# Side-chain swaps in a minibinder against a cytochrome c domain protein

The target was a cytochrome c domain-containing protein from a Flavobacteriales bacterium, and the binder was a 63-residue minibinder with three helices.

Target sequence: MIRTILLLGAFVVLLSLDRAGEPWTAPPEADRMKDPMAGDPKAAVRGAKVFRSLCWTCHGVEGRGDGPNATVLKVKPADLGSGPVQQQTNGALYWKITHGRGEMASYEQVLSREDRWALAHYIRTLAHP

Starting binder: MPDYIRRNIRLYREFERVAARFAKKLGLDDEEKERTLKLIAHYLSQGNLRGARNMLRAFKKAL

Predicted complex (target, then binder):
């Protein structure tokens, strides 16, 4: 696997790695987490309030990865409405919000468990073609 | 007042003012504003001044 990556064309690989980096994949156990807000009609509304207070600075008001802070980050924030994000489970989204990676902070000490699950529900409302 | 806020009091006070203007512009309630302040306090408690300043810049751009 690693040796195959090293054999790829240097020019394309160098440009791609600077923007994409390694895929951010939650561990498999995240997919098995039970969503405590499943079926809760207020979950996305709660998530919207949390998103408006914190997440938009990087991800943008509509979650498109175009927030005002995006231009100062080394890695572009994800478009939360994109297929690659929307294909993840709520558990995977919750795990990523909890632990962070790189310039995306861990929210474990800033947000309650409920708020982090609510964000996953709000992210679903951001889906776009 | 926690020591990490006292040491960075000018940055924290500036963020409070900017966050208040942002909350008024968007109609955010007190809980939403408090979450924003909690995040910058967290950055300061970790010594992450770059993260705190980036947050301030983002809020200024949104005004």
């Amino acid at each position: 696997m690693i040796r195959t990556i090293l054999l790829l064309g240097a020019f394309v690989v160098l440009l791609s790695l600077d923007r994409a980096g390694e895929p951010w994949t939650a561990p498999p156990e995240a997919d098995r987490m039970k969503d405590p807000m499943a079926g809760d009609p207020k979950a996305a509304v709660r998530g919207a309030k949390v998103f408006r207070s914190l997440c938009w600075t990087c991800h943008g008001v509509e979650g498109r990865g175009d927030g005002p802070n995006a231009t100062v980050l080394k890695v572009k924030p994800a478009d939360l409405g994109s297929g690659p994000v929307q294909q993840q489970t709520n558990g995977a989204l919750y795990w990523k919000i909890t632990h962070g990676r790189g310039e995306m902070a861990s929210y474990e000490q800033v947000l309650s468990r409920e708020d982090r699950w609510a964000l996953a529900h709000y992210i679903r409302t951001l889906a776009h073609p | 007042m926690p020591d990490y806020i006292r040491r960075n009091i000018r940055l924290y006070r500036e963020f409070e003012r900017v966050a208040a203007r942002f909350a008024k512009k968007l109609g955010l309630d007190d809980e939403e504003k408090e979450r924003t302040l909690k995040l910058i306090a967290h950055y300061l408690s970790q010594g992450n001044l770059r993260g705190a300043r980036n947050m301030l810049r983002a809020f200024k751009k949104a005004l």

The site on the target combined helices and loops. It took in a helical stretch from Lys49 to Thr57, a segment from Pro68 to Leu73, loop residues between Glu103 and Leu111, and the helical Asp115.

All structures and binding effects here were computed, so experiments might show something different. Each round made a swap in the best design so far, called the current lead, and was judged against it.

Round 1. The swap p.His42Leu replaced a histidine in the binder's second helix. The starting design could not be placed reliably on the target, so the contacts of its residues were unknown. Under this swap, predicted affinity held steady, and the start remained the current lead. The variant's placement was also uncertain, leaving no sign that an aliphatic side chain offered more than the polar ring.

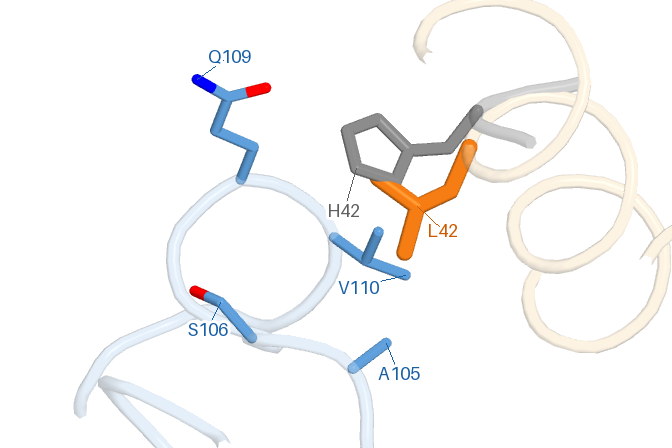
Close-up of p.His42Leu, with the old side chain in gray, the new one in orange, and target residues Ala105, Ser106, Gln109 and Val110 in blue. These views use one predicted model apiece and draw its polar contacts as dashes; some don't hold up in repeat predictions, and the text doesn't count them.

Round 2. Also in the second helix, p.Glu32Tyr exchanged a glutamate with no known partners for a large aromatic residue. The predicted binding outlook was negative, and the swap was dropped. No dependable pose emerged, so either the lost charge or the added bulk could have been responsible.

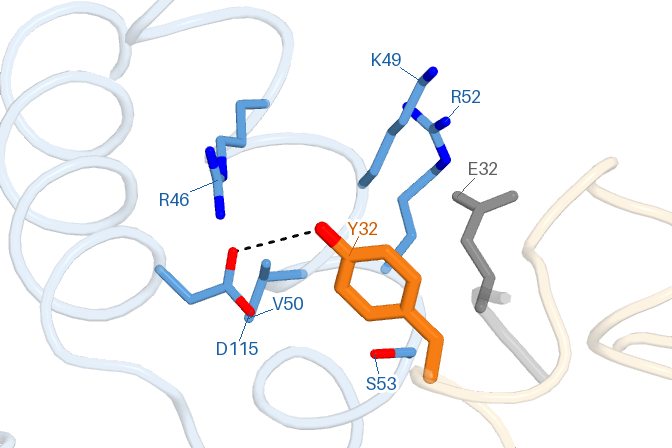
The p.Glu32Tyr swap with target residues Arg46, Lys49, Val50, Arg52, Ser53 and Asp115.

Round 3. The swap p.Glu32His gave the same binder position a smaller, mostly neutral ring. It was predicted to impair binding and was set aside. Contacts again could not be assigned, but histidine and tyrosine both removed a negative charge, which suggested that the carboxylate mattered.

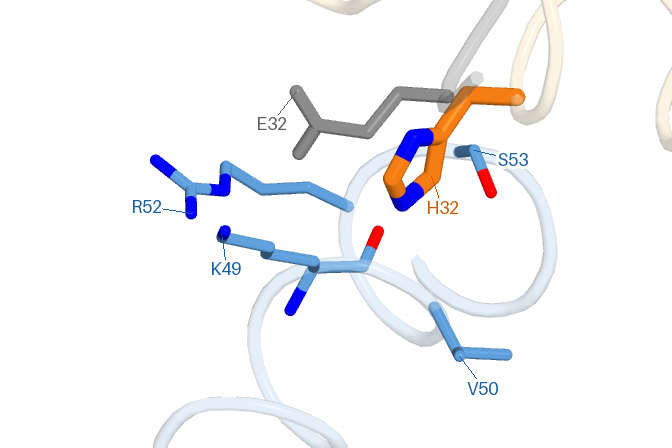
The p.Glu32His swap with target residues Lys49, Val50, Arg52 and Ser53.

Round 4. Near the end of the binder's third helix, p.Ala62Leu enlarged a small side chain whose contacts were unknown. The binder bearing it was modelled to engage the target less tightly than the current lead did. Leucine may have been too bulky here, although the complex was too uncertain to show that.

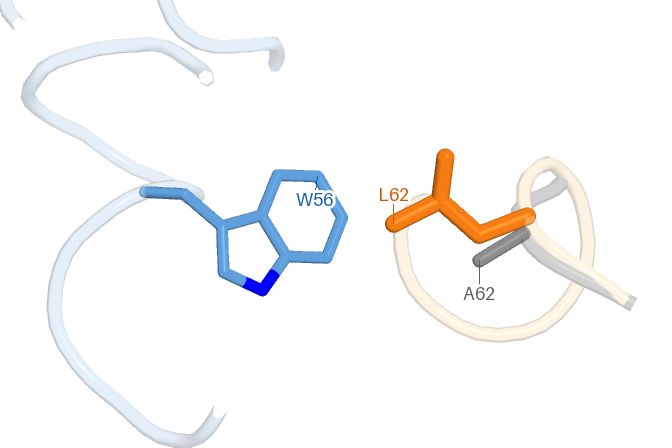
The p.Ala62Leu swap with target Trp56, the old binder laid onto the new pose.

Round 5. The swap p.Asn54Ile replaced a polar amide in the third helix, also without known partners, with a branched hydrophobic side chain. Predicted binding was preserved, and the current lead stayed. The variant found no well-defined position on the target, so hydrophobic character alone seemed to offer little here.

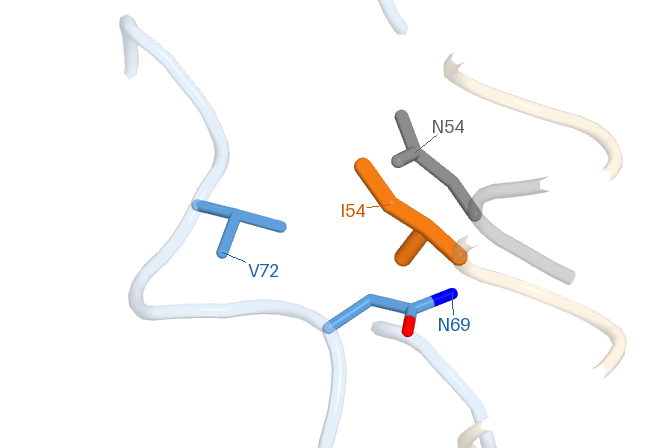
The p.Asn54Ile swap with target residues Asn69 and Val72.

Round 6. In the loop between the binder's first two helices, p.Asp29Asn removed a charge while keeping nearly the same shape. This variant was predicted to bind worse and was not kept. Neither residue's contacts could be trusted, but so conservative a change pointed to a role for the negative charge.

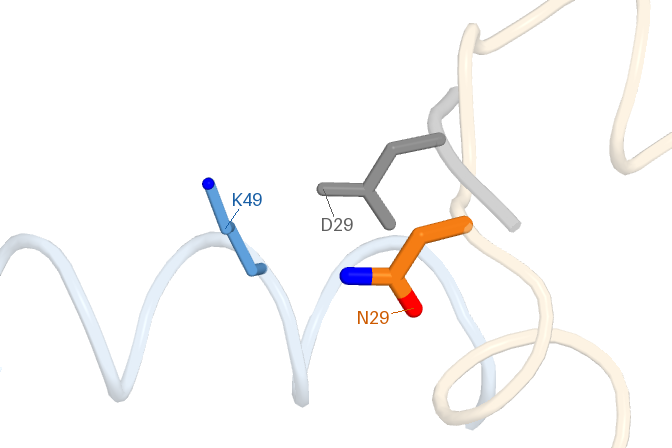
The p.Asp29Asn swap with target Lys49.

Round 7. The swap p.Leu39Lys put a charged side chain in place of a hydrophobic one in the second helix, where contacts were still undefined. Computed affinity went down, and leucine stayed. The structure was too doubtful to explain why, though lysine is generally costly in nonpolar surroundings, where its amino group must give up water.

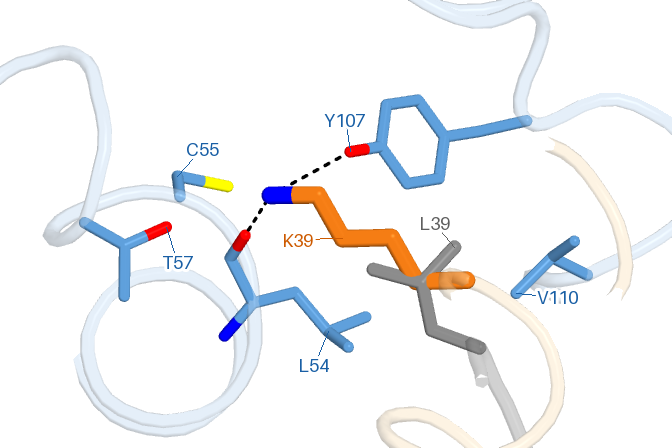
The p.Leu39Lys swap with target residues Leu54, Cys55, Thr57, Tyr107 and Val110.

Round 8. One helical turn further along, p.Tyr43Gly removed an entire aromatic side chain with no established target partner. The modelled outlook for binding was negative, and the swap was discarded. There was no reliable interface to inspect. Glycine tends to destabilize helices, so the cost may have arisen within the binder's own fold.

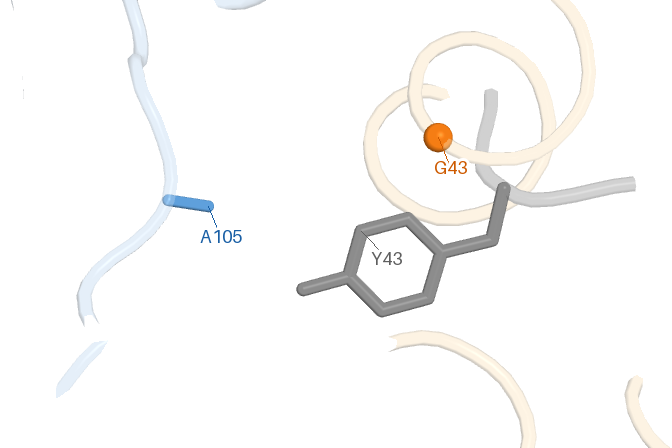
The p.Tyr43Gly swap with target Ala105.

Round 9. The swap p.His42Ala cut the second-helix histidine, its contacts still unknown, back to a methyl group. It made no appreciable difference to predicted binding, and the start remained the current lead. This variant could be placed on the target, with Ala42 resting against target Tyr107. That small contact brought no evident advantage, and the position appeared tolerant of both alanine and leucine.

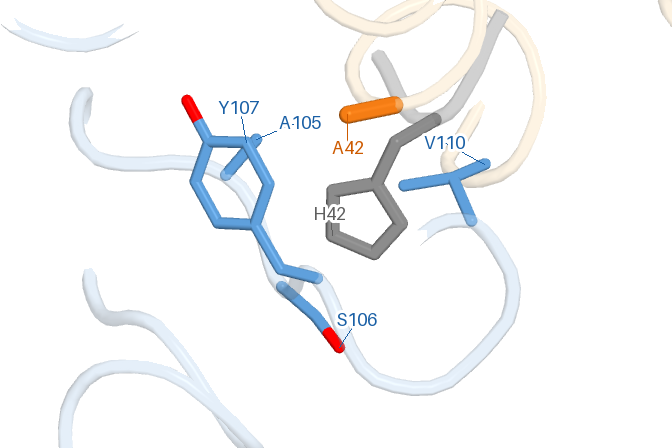
The p.His42Ala swap with target residues Ala105, Ser106, Tyr107 and Val110, the old binder laid onto the new pose.

Round 10. The swap p.Glu32Gln turned the binder's glutamate, still without assigned partners, into its neutral amide. The resulting binder was expected to hold the target less tightly than the current lead did, and its pose was unresolved. Because glutamine is about the size of glutamate, lost charge became a better explanation than bulk for all the results at this position.

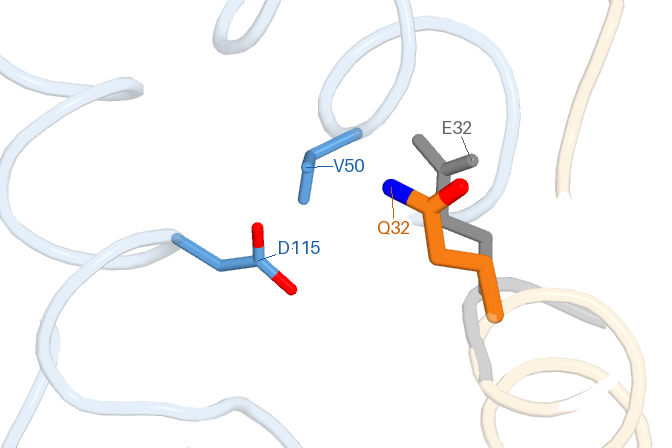
The p.Glu32Gln swap with target residues Val50 and Asp115, the old binder laid onto the new pose.

Round 11. In the third helix, p.Asn54Met replaced the asparagine, whose contacts were undefined, with a long, flexible, nonpolar side chain. Predicted binding was greatly improved, and this variant became the current lead. The binder now had a well-defined pose, in which Met54 lay against target Asn69 and Leu73 and its backbone hydrogen-bonded to Asn69. Since isoleucine had not helped, methionine's reach and unbranched shape probably counted alongside its hydrophobicity.

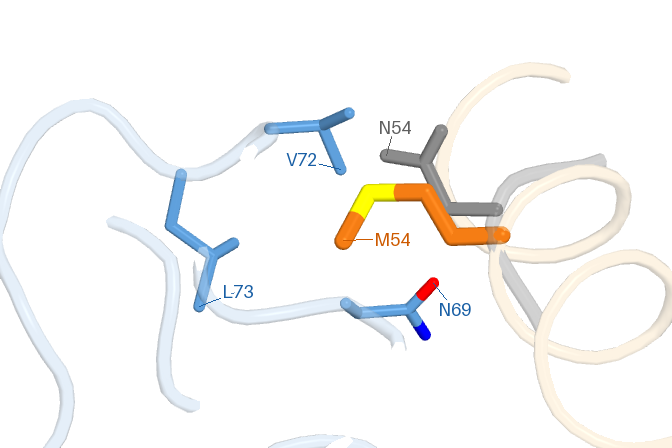
The p.Asn54Met swap with target residues Asn69, Val72 and Leu73.

Round 12. The swap p.Met54Thr put a short, branched, polar residue where methionine had touched target Asn69 and Leu73. The variant was predicted to bind far worse, so methionine was retained. With threonine, the binder could no longer be placed reliably. Like asparagine and isoleucine, it plausibly lacked the length to settle against this patch.

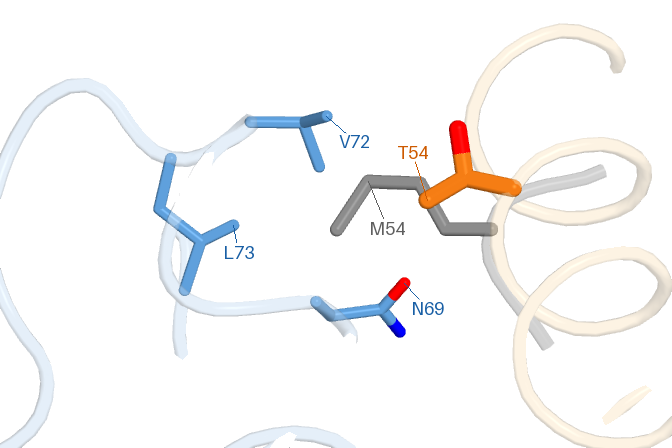
The p.Met54Thr swap with target residues Asn69, Val72 and Leu73.

Round 13. In the second helix, p.Thr36Ser removed a methyl group from a residue that had leaned on target Ser53. Predicted affinity went up, and the swap joined Met54 in the current lead. Ser36 formed a hydrogen bond to the backbone of target Ser53, while elsewhere binder Arg57 came to rest against target Val72. Losing the methyl may have let the hydroxyl approach the backbone and the binder seat itself a little differently.

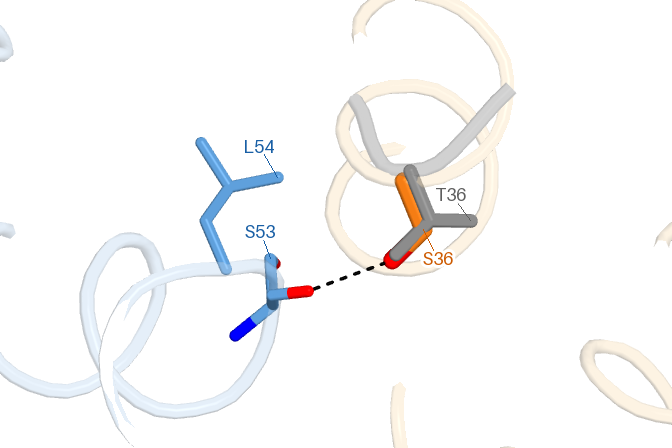
The p.Thr36Ser swap with target residues Ser53 and Leu54.

Round 14. The swap p.Phe22Leu replaced an aromatic ring in the first helix that had contacted target Trp56. The computed binding outlook was neutral, and the current lead kept phenylalanine. Leucine still met Trp56, suggesting that this contact needed nonpolar surface more than aromaticity. The hydrogen bond from binder Ser36 to the target backbone disappeared without evident cost, so that bond alone might not explain the previous round's gain.

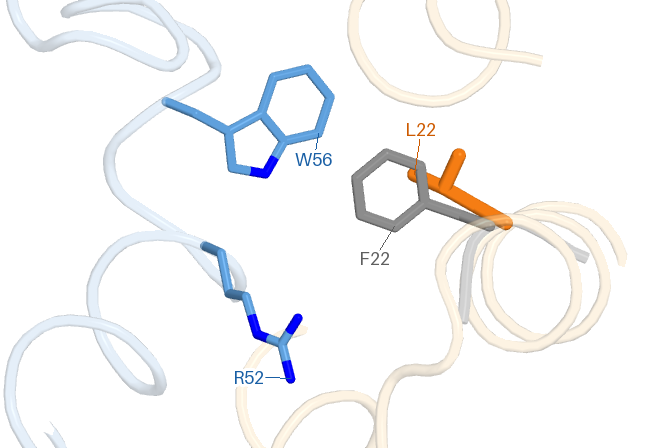
The p.Phe22Leu swap with target residues Arg52 and Trp56.

Round 15. In the third helix, p.Met55Phe introduced an aromatic ring where methionine had only grazed target Asn69. The swap was predicted to improve binding and was carried forward with Ser36 and Met54. Phe55 nestled against target Leu54 and Thr57, where its broad, rigid ring probably covered nonpolar surface that methionine had missed. Binder Arg35 also gained a hydrogen bond to target Ser53, and binder Met54 reached target Val72. Meanwhile, binder Arg57 and Lys61 lost their packing against target Val72 and Pro68, respectively, so the benefit may have reflected a wider adjustment of the interface.

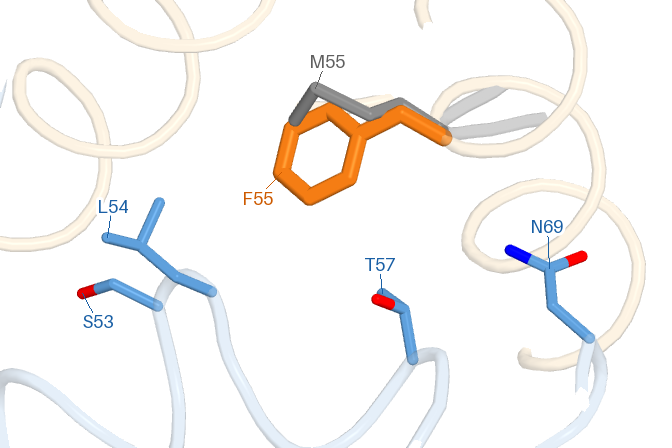
The p.Met55Phe swap with target residues Ser53, Leu54, Thr57 and Asn69.

Round 16. The swap p.Glu32His was tried again, now in a binder with defined contacts. Glu32 had lain against target Lys49 and Arg52, formed a salt bridge with Arg52, and hydrogen-bonded through its own backbone to target Ser53. The binder bearing histidine was modelled to engage the target far less tightly than the current lead did, and it was not kept. His32 touched and hydrogen-bonded to Ser53 but no longer engaged the basic residues. The salt bridges from binder Asp29 and Glu31 to target Lys49 also vanished, as did the hydrogen bond from binder Arg35 to Ser53. The glutamate thus seemed to anchor a wider charged network, consistent with every earlier swap at this position.

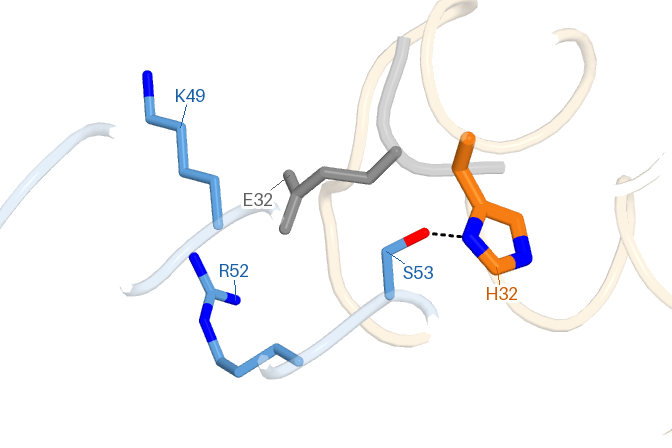
The p.Glu32His swap with target residues Lys49, Arg52 and Ser53.

The best design overall came from round 15 and carried p.Thr36Ser + p.Asn54Met + p.Met55Phe. It was predicted to bind far better than the start, and its interface was modelled with confidence.

Final binder: MPDYIRRNIRLYREFERVAARFAKKLGLDDEEKERSLKLIAHYLSQGNLRGARMFLRAFKKAL

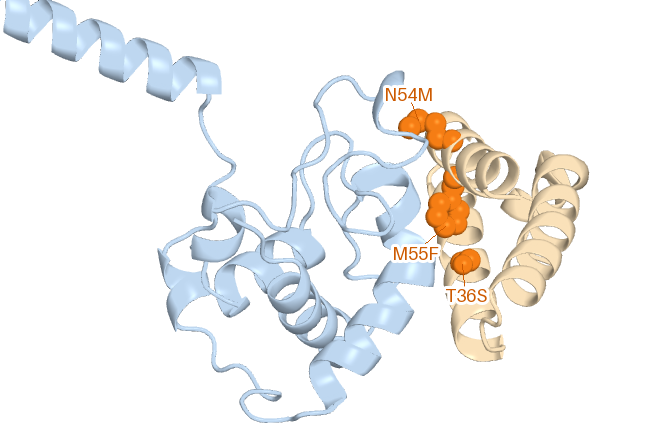
The whole final complex, with the target in pale blue, the binder in pale orange, and the side chains that differ from the start as orange spheres.

Against this target, the predictions favored well-fitted nonpolar side chains on the binder's third helix. The largest gain came from a long, unbranched methionine at position 54, which in the final model met target Asn69, Val72 and Leu73. An aromatic ring at position 55 suited target Leu54 and Thr57. Nearby, binder Phe22, Ala58, Phe59 and Ala62 gathered around target Trp56, with leucine serving about equally well at position 22.

On the second helix and the loop before it, the predictions favored complementary charges and a small serine at position 36 beside target Ser53. The acidic binder residues Asp29, Glu31 and Glu32 faced the basic patch of target Lys49 and Arg52, and binder Leu39 sat among target Leu54, Tyr107 and Val110. Binder Arg35, and Arg50 on the third helix, paired with target Asp115 and Glu103, respectively, though neither arginine was varied.

Above all, the predictions argued against removing the charge at binder position 32 or shortening the side chain at 54. They also disfavored neutralizing Asp29, putting lysine at 39, glycine at 43 or leucine at 62, although those swaps were tested only without a reliable pose and their causes remained less certain.